Changes to a helical minibinder against a Terrabacteria ATPase

The target is an ATPase from the Terrabacteria group, possibly just one domain of the protein. The binder is a 92-residue minibinder that faces it with three helices.

Target sequence: MIRDGNVVHELELPRPVGEVFEMFIDPARLVSWIGISAELEPKPGGRFRFEVQPGQFCEGRYQVVEPPGRLVFTWGWTDPWFGLPPGSSRVEVELTEVPHGTRLLLVHRDLPGVVQRLHDDGWSTFLDRLAAVLTGATPEAYPPGDPRERQRQLAAEGDES

Starting binder sequence: GRSREERERERRRRRARAMFYAYLLFRAMKKYFRREARENPRRRGQARRDERELERLYEEVLEAYEDDAPDDEFYRLLREFKDFAERVLDAQ

Structure prediction before any mutation:
């Protein structure tokens, strides 16, 4: 959701804090829920880069890497369509141990207008995939198939919100 | 240089990627308008009108994509769709 001009997502995951933390810093784990390749150097100033689909890259740098509960990294896209250059926004992740798993709080800052809406919806999609992976389910494919079928599905889903 | 076939494959990939970006924006904006209509009675009518215009503009992009319209026509429609979303959000 949008809160005070930031994208904010919060959820509980049924896995230990350290396991959830690894999902953001290990290339093999990251691509299980977001993208198809990654180059990660999980230390302050280290590269944060992943390919969400062929030829489309998210790029930034880690700013804070404090296991098991705190990450900050910058974020932007190499494709100029979004108007969000590499490194031009900031993602903050806080992980807290709770009785049956981990509470994840994600805040994405410095997103302009329409891009903020895109990332609010995008993080909802990505975090649903993260939750699926962590529970042993198969995450839904990204991106989905035929453009006309996608449009028909959205018309139906809009009636359920 | 690349062959005609290679250039055409690259053009199709670029259009498919742009069409996917349009889908992502369409999905995000529908979610926004639906929430506005549900949670803000004073803005419900405008939110519904804006959603219908969004759907019309997106349908024009999708039809141009499906019809393999010339690149300048396809990207012009895509820009109009994106510009509409930006204007609606700036009016907030």

The target's site includes a polar strand and loop region around Gln53, Gln56 and Asp79, and a hydrophobic patch formed by Trp81, Phe82, Val114 and Leu118. The charged Arg117, Asp120 and Asp121 lie along an adjoining helix. A proline-rich loop begins at Tyr142 and runs into a helix bearing Arg148, Glu149 and Arg152.

All structures and binding outcomes here are computed rather than measured. Each trial changes the binder and is compared with the current lead, which at first is the starting design.

Trial 1. Phenylalanine in place of Arg17, leucine in place of Arg34 and threonine in place of Leu62: this binder is predicted to bind more loosely. On helix 1, Phe17 gives up a salt bridge with the target's Asp79 to lie against that residue and Val52, Gln53, Gln56 and Phe82, while the binder's Tyr21 loses its hydrogen bond to Asp79. Leu34 only grazes the target. On helix 2, the shorter Thr62 loses most of leucine's contact with the target's Pro147, Arg148 and Gln151. The added aromatic surface apparently fails to cover these losses, though the changes cannot be separated.

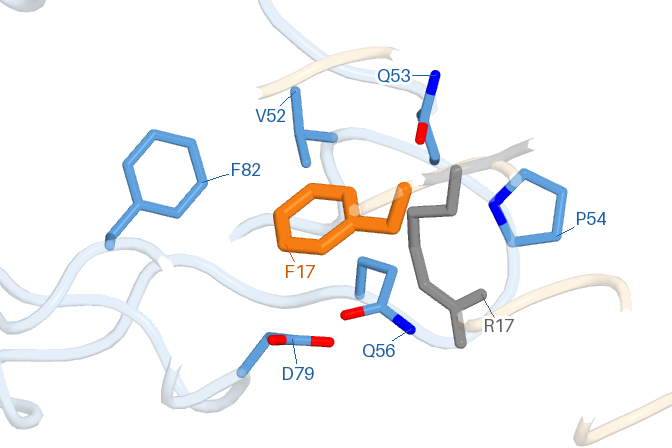
Phenylalanine in place of Arg17, with the old side chain in gray, the new one in orange and target residues, including Gln53, Gln56, Asp79 and Phe82, in blue. Only one of the repeated predictions is pictured each time, with dashes for its possible hydrogen bonds; the text follows the consensus of the predictions, so the two can differ.

Trial 2. With lysine in place of Leu24, the predicted outcome is a loss. Both side chains on helix 1 just brush the target's Leu118, Asp121 and Tyr142, and lysine forms no salt bridge. The binder's Tyr21 loses its hydrogen bond to Asp79, and its Leu25 leaves Trp81. Even a lightly engaged position may affect how its neighbours sit.

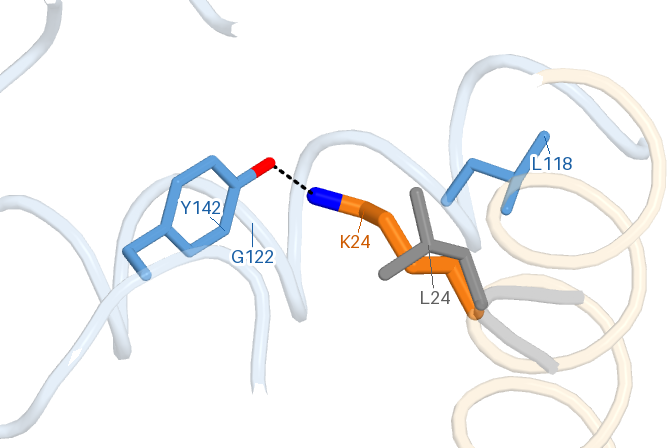
Lysine in place of Leu24, with the target's Leu118, Gly122 and Tyr142.

Trial 3. The variant with tyrosine in place of Phe20, histidine in place of Leu25 and lysine in place of Arg27 is modelled to bind far worse and is dropped. All three sit on helix 1. Tyr20 stays on the target's proline-rich loop but trades Gln53 for Arg150. His25 brings a polar ring into the hydrophobic patch and loses Val114. Lys27 keeps the salt bridge with the target's Asp121 but not the hydrogen bond that arginine's broader head makes to Thr125. Any of these could contribute.

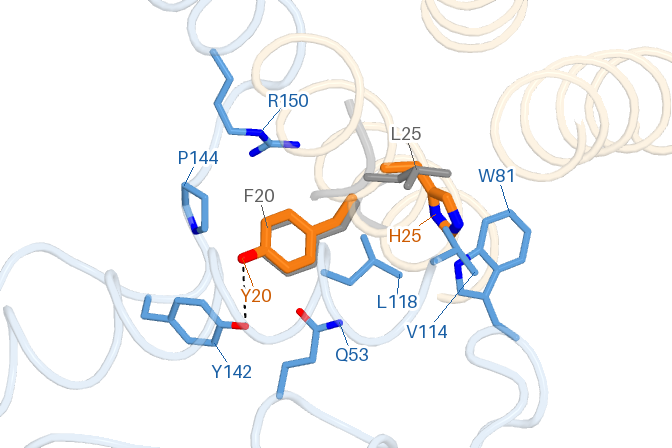
Tyrosine in place of Phe20 and histidine in place of Leu25, with target residues including Trp81, Val114, Leu118, Tyr142 and Arg150.

Trial 4. With alanine in place of Phe26, glutamine in place of Tyr58 and arginine in place of Leu78, predicted binding comes out much weaker than for the current lead. The variant cannot be placed reliably on the target. The original residues, one on each helix, rest against the target's Leu154, Gln151 and Trp81 respectively. Removing so much nonpolar surface could harm the interface, the binder's own fold or both.

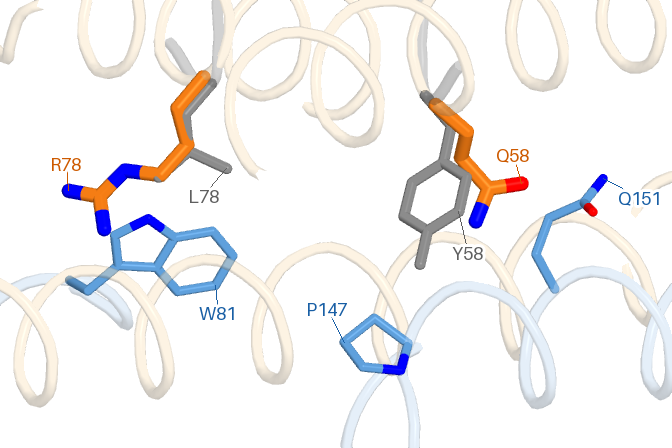
Arginine in place of Leu78 and glutamine in place of Tyr58, laid onto the earlier design's pose with the target's Trp81, Pro147 and Gln151.

Trial 5. Glutamine in place of Ala28 renders the binder much less sticky in the prediction. Alanine on helix 1 fits against the target's Arg117 and Asp121, whereas glutamine keeps only Arg117. The binder's Leu25 and Glu86 also lose contact with the target's Val114. The likely explanation is limited room: a longer side chain here props the helices apart.

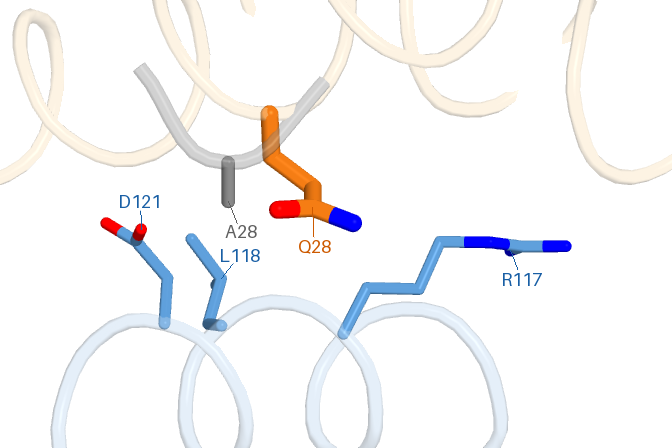
Glutamine in place of Ala28, with the target's Arg117, Leu118 and Asp121.

Trial 6. Glutamate in place of Lys31, methionine in place of Tyr58 and tyrosine in place of Leu89: this binder is expected to hold the target more loosely. Glu31 puts a negative charge where lysine lightly touched the target's Asp121, and neither it nor Met58 keeps a steady contact. On helix 3, Tyr89 adds the target's Gly113 to the Val114 and Arg117 that leucine covered. The binder shifts, and its Tyr21, Phe26 and Ala28 each lose an interaction. Charge repulsion and extra bulk are both possible causes.

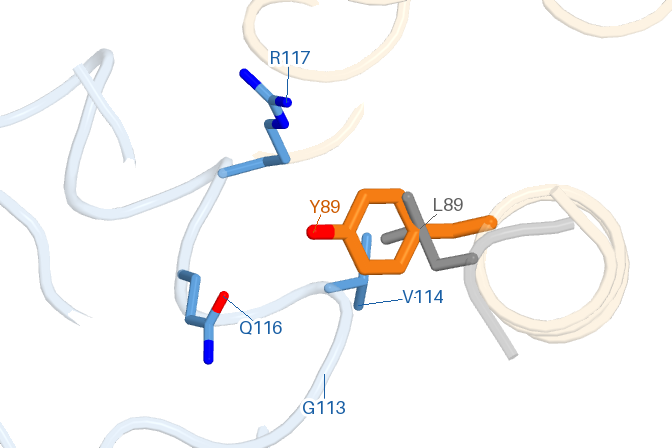
Tyrosine in place of Leu89, with the target's Gly113, Val114, Gln116 and Arg117.

Trial 7. For methionine in place of Tyr32, the computed outcome is a loss. Both residues on helix 1 lie against the target's Arg117, and the binder even gains contacts elsewhere, so the contacts alone do not explain the result. An aromatic face may simply suit arginine's flat, charged head better than a flexible chain does.

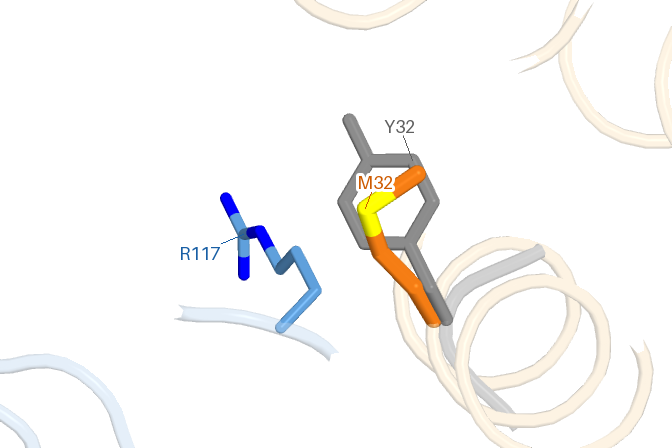
Methionine in place of Tyr32, with the target's Arg117.

Trial 8. The variant with tyrosine in place of Phe20, glutamine in place of Leu25 and leucine in place of Glu66 is predicted to bind far worse. No dependable binding arrangement emerges. Position 20 gains a hydroxyl beside the target's proline-rich loop, position 25 turns polar in the hydrophobic patch, and position 66 on helix 2 can no longer pair with the target's Arg148. This trial alone cannot assign the blame.

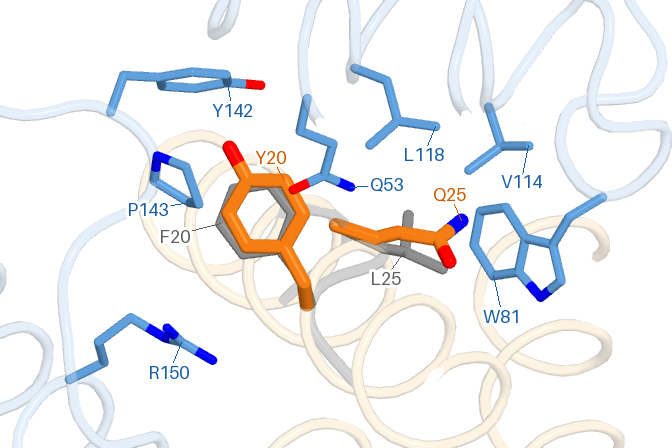
Tyrosine in place of Phe20 and glutamine in place of Leu25, laid onto the earlier design's pose with target residues including Trp81, Val114, Leu118 and Tyr142.

Trial 9. With asparagine in place of Tyr21, predicted binding comes out stronger than for the current lead. Tyrosine on helix 1 hydrogen-bonds to the target's Asp79 and rests on Gln56, Trp81 and Phe82. Asparagine keeps both aromatic neighbours and bonds instead to Gln53 and Gln56. The binder's Arg17 also gains a backbone hydrogen bond with Gln53 and touches Gly55, although its Leu25 loses Val114. A short amide, able both to donate and to accept hydrogen bonds, seems well matched to these glutamines. This variant becomes the current lead.

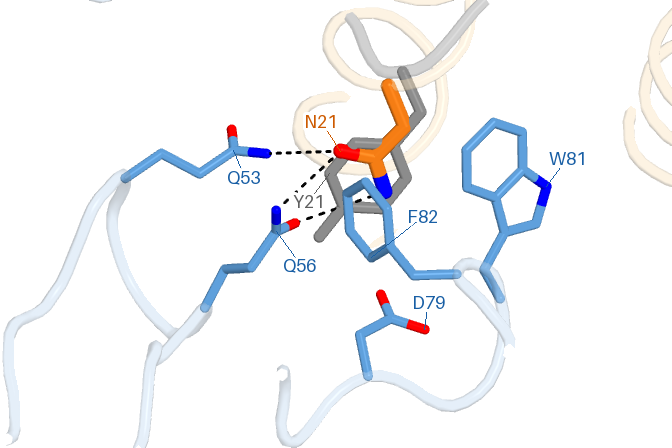
Asparagine in place of Tyr21, with the target's Gln53, Gln56, Asp79, Trp81 and Phe82.

Trial 10. Lysine in place of Asn21, methionine in place of Lys82 and serine in place of Glu86 render the modelled binder much less sticky. Lys21 gains a salt bridge with the target's Asp79 but gives up the bonds to Gln53 and Gln56. On helix 3, Met82 still touches the target's Trp81 but cannot hydrogen-bond to its backbone, and Ser86 falls short of Val114. The new charge pair apparently does not make up for the combined losses.

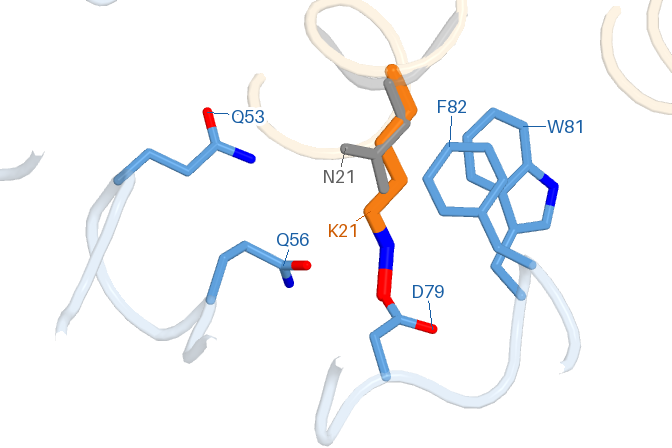
Lysine in place of Asn21, with the target's Gln53, Gln56, Asp79, Trp81 and Phe82.

Trial 11. Lysine in place of Arg27, aspartate in place of Glu59 and lysine in place of Glu86: this binder is predicted to bind far more loosely. Its position on the target is uncertain. In the current lead, Arg27 bonds to the target's Asp121 and Thr125, Glu59 pairs with Arg148, and Glu86 touches Val114. The first two changes preserve charge but alter reach, and the third reverses charge near the target's positively charged helix face. Which matters most is unresolved.

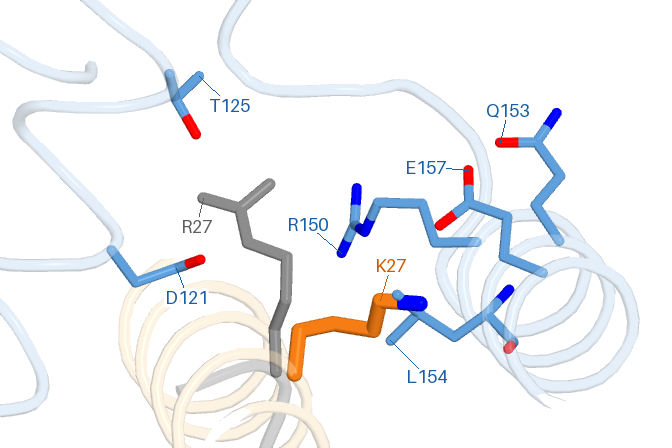
Lysine in place of Arg27, laid onto the earlier design's pose with target residues including Asp121, Thr125 and Leu154.

Trial 12. For asparagine in place of Phe20, glutamate in place of Arg35 and leucine in place of Glu66, the predicted outcome is an improvement. Asn20 covers less of the target's loop, keeping Pro143, but hydrogen-bonds to Gln53. Glu35 removes a like-charge encounter with the target's Arg117, which it only skims. Leu66 exchanges the Arg148 salt bridge for contact with Glu149 and Arg152. The binder shifts, with its Met19 leaving the target's Pro147 and its Tyr23 moving from Arg150 and Leu154 onto Gly145, Asp146 and Pro147. No single change can take the credit, and all three enter the current lead.

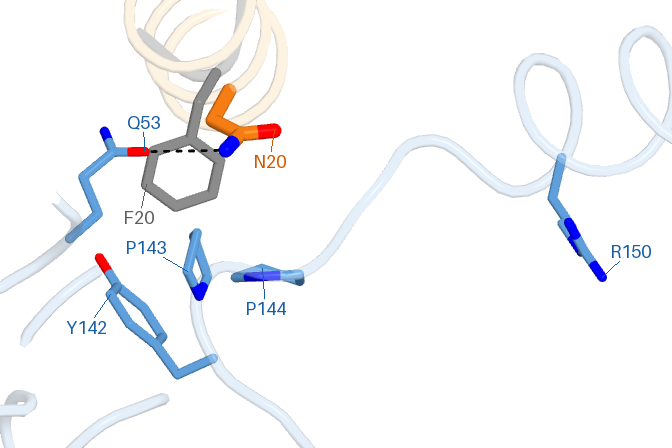
Asparagine in place of Phe20, with the target's Gln53, Tyr142, Pro143, Pro144 and Arg150.

Trial 13. The variant with isoleucine in place of Leu24 is computed to bind worse. Leucine now rests on the target's Pro144, while isoleucine meets Leu118 and Tyr142 instead. The binder's Tyr23 leaves Gly145, Asp146 and Pro147 and returns to Arg150, and new contacts from its Asn20 and Phe26 do not compensate. Since lysine also fared worse here, leucine's particular shape may help seat helix 1.

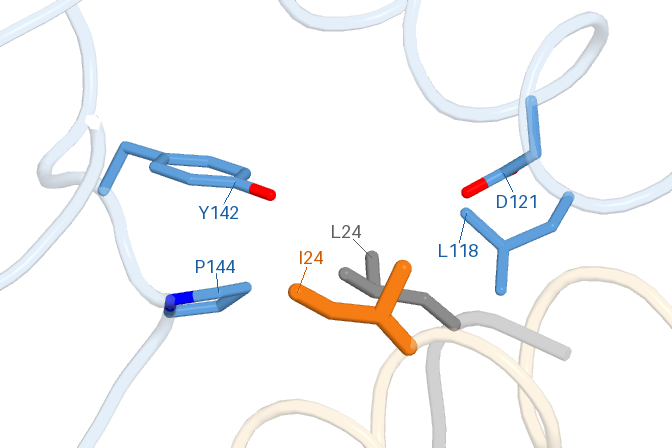
Isoleucine in place of Leu24, with the target's Leu118, Asp121, Tyr142 and Pro144.

Trial 14. With tyrosine in place of Leu66, predicted binding comes out about equal to that of the current lead. Tyrosine loses the target's Glu149 but stays against Arg152 and hydrogen-bonds to its backbone, while the binder's Glu35 forms a salt bridge with Arg117. The exchange appears to balance, suggesting some latitude at this spot on helix 2. Leucine stays.

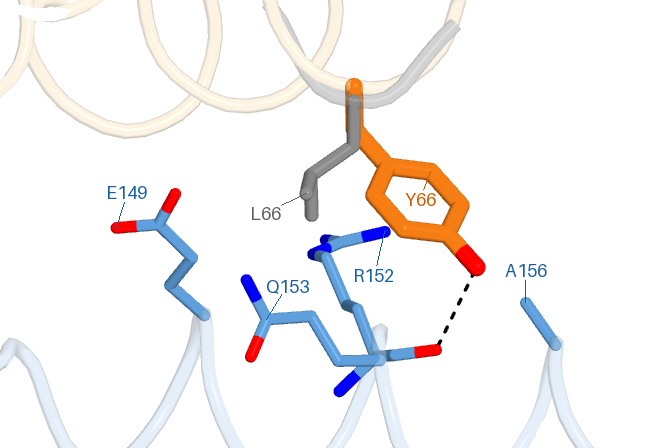
Tyrosine in place of Leu66, with the target's Glu149, Arg152, Gln153 and Ala156.

Trial 15. Arginine in place of Lys31 renders the binder no more or less sticky in the prediction. Lysine on helix 1 hardly reaches the target's Asp120 and Asp121, whereas arginine forms salt bridges with both. These may be exposed pairs that gain little over contact with water. The change is not kept.

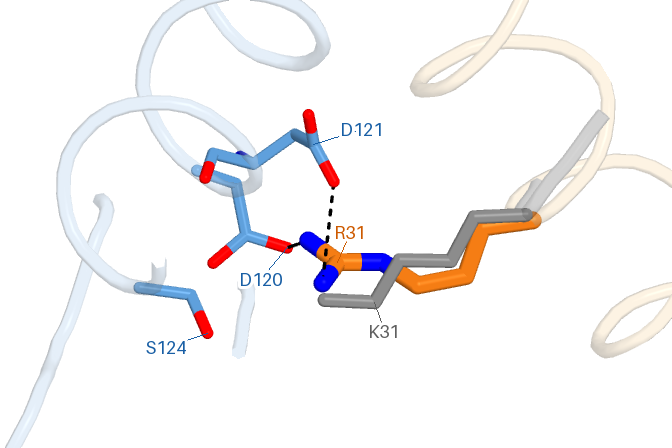
Arginine in place of Lys31, with the target's Asp120, Asp121 and Ser124.

Trial 16. Methionine in place of Ala85: this binder is expected to bind much like the current lead. Either residue on helix 3 makes only glancing contact with the target's Val114, so the longer side chain appears to bury nothing useful. Alanine stays.

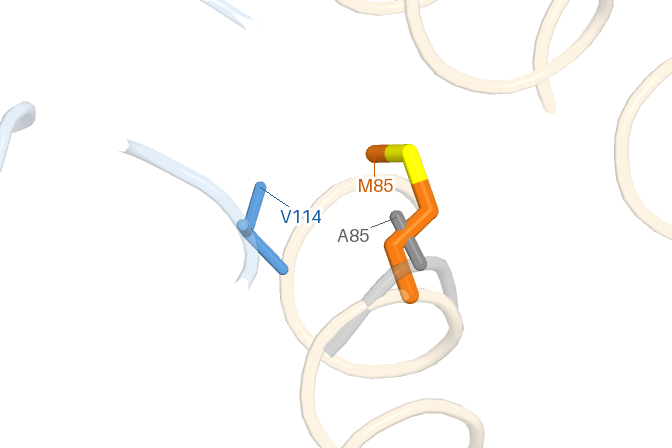
Methionine in place of Ala85, with the target's Val114.

Trial 17. For glutamine in place of Leu25, the predicted outcome is a large loss. The variant finds no reliable placement. Leucine nestles among the target's Trp81, Val114 and Leu118, which offer an amide little chance to replace its bonds to water. Made alone, this change shows how much position 25 matters, and it could be enough to account for trial 8.

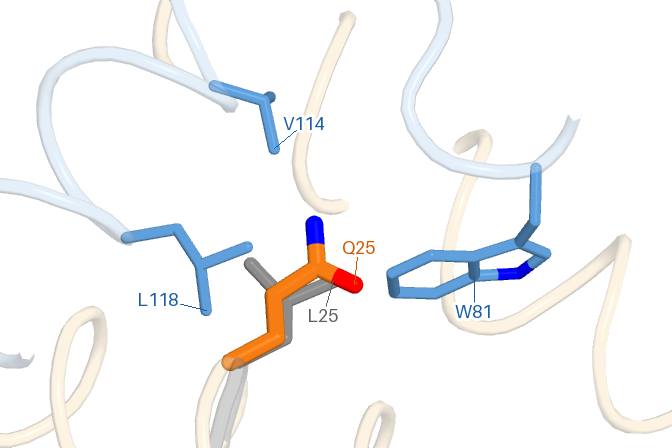
Glutamine in place of Leu25, laid onto the earlier design's pose with the target's Trp81, Val114 and Leu118.

Trial 18. The variant with valine in place of Leu25, methionine in place of Phe26 and glutamate in place of Lys31 is modelled to bind far worse. Again no trustworthy complex forms. Valine is hydrophobic but may be too short to fill the target's patch. Phe26 only brushes the target's Arg148 in the current lead, though it could support the fold, and Glu31 would face the acidic Asp120 and Asp121. These effects are not separable.

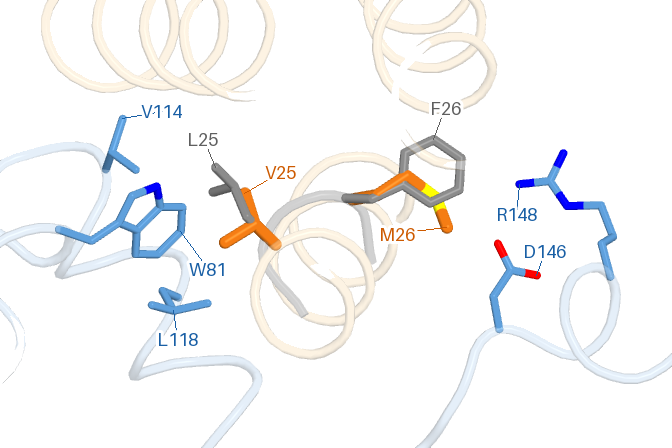
Valine in place of Leu25 and methionine in place of Phe26, laid onto the earlier design's pose with the target's Trp81, Val114, Leu118, Asp146 and Arg148.

The best design overall comes from trial 12 and differs from the start by Asn20, Asn21, Glu35 and Leu66. It is predicted to bind far better than the starting design, with a confidently modelled interface.

Final binder sequence: GRSREERERERRRRRARAMNNAYLLFRAMKKYFREEARENPRRRGQARRDERELERLYEEVLEAYLDDAPDDEFYRLLREFKDFAERVLDAQ

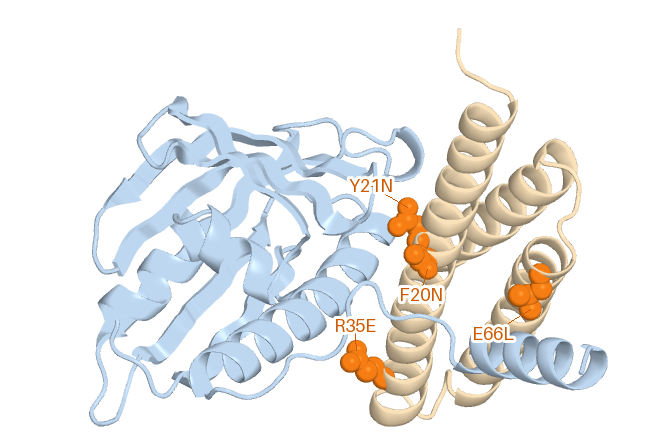
The whole final complex, with the target in pale blue, the binder in pale orange and the side chains that differ from the start as orange spheres.

Against this target, the predictions favor a hydrophobic anchor bordered by short polar side chains. Binder position 25 is best left as leucine against the target's Trp81, Val114 and Leu118, since every variant replacing it fares far worse. Asparagine at 21 suits the target's Gln53 and Gln56 and is the one gain traced to a single change. Single changes also support leucine at 24 beside Pro144, a small alanine at 28 beside Asp121, and tyrosine at 32 against Arg117.

Support for the rest comes from grouped changes or modelled contacts. On helix 1, these favor Arg17 and Asn20 near the target's Gln53, Tyr23 along its proline-rich loop, Arg27 bonded to its Asp121 and Thr125, and no positive charge at 35 near its Arg117. On helix 2, Tyr58 and Glu59 engage the target's Asp146 and Arg148, and position 66 accepts leucine or tyrosine. On helix 3, Leu78 and Lys82 hold the target's Trp81, while Glu86 and Leu89 cover its Val114.

The predictions argue against polarity at binder position 25, bulk at 28 and, less firmly, an acid at 31. They also caution against assuming that similar side chains are interchangeable, or that an added salt bridge will strengthen binding.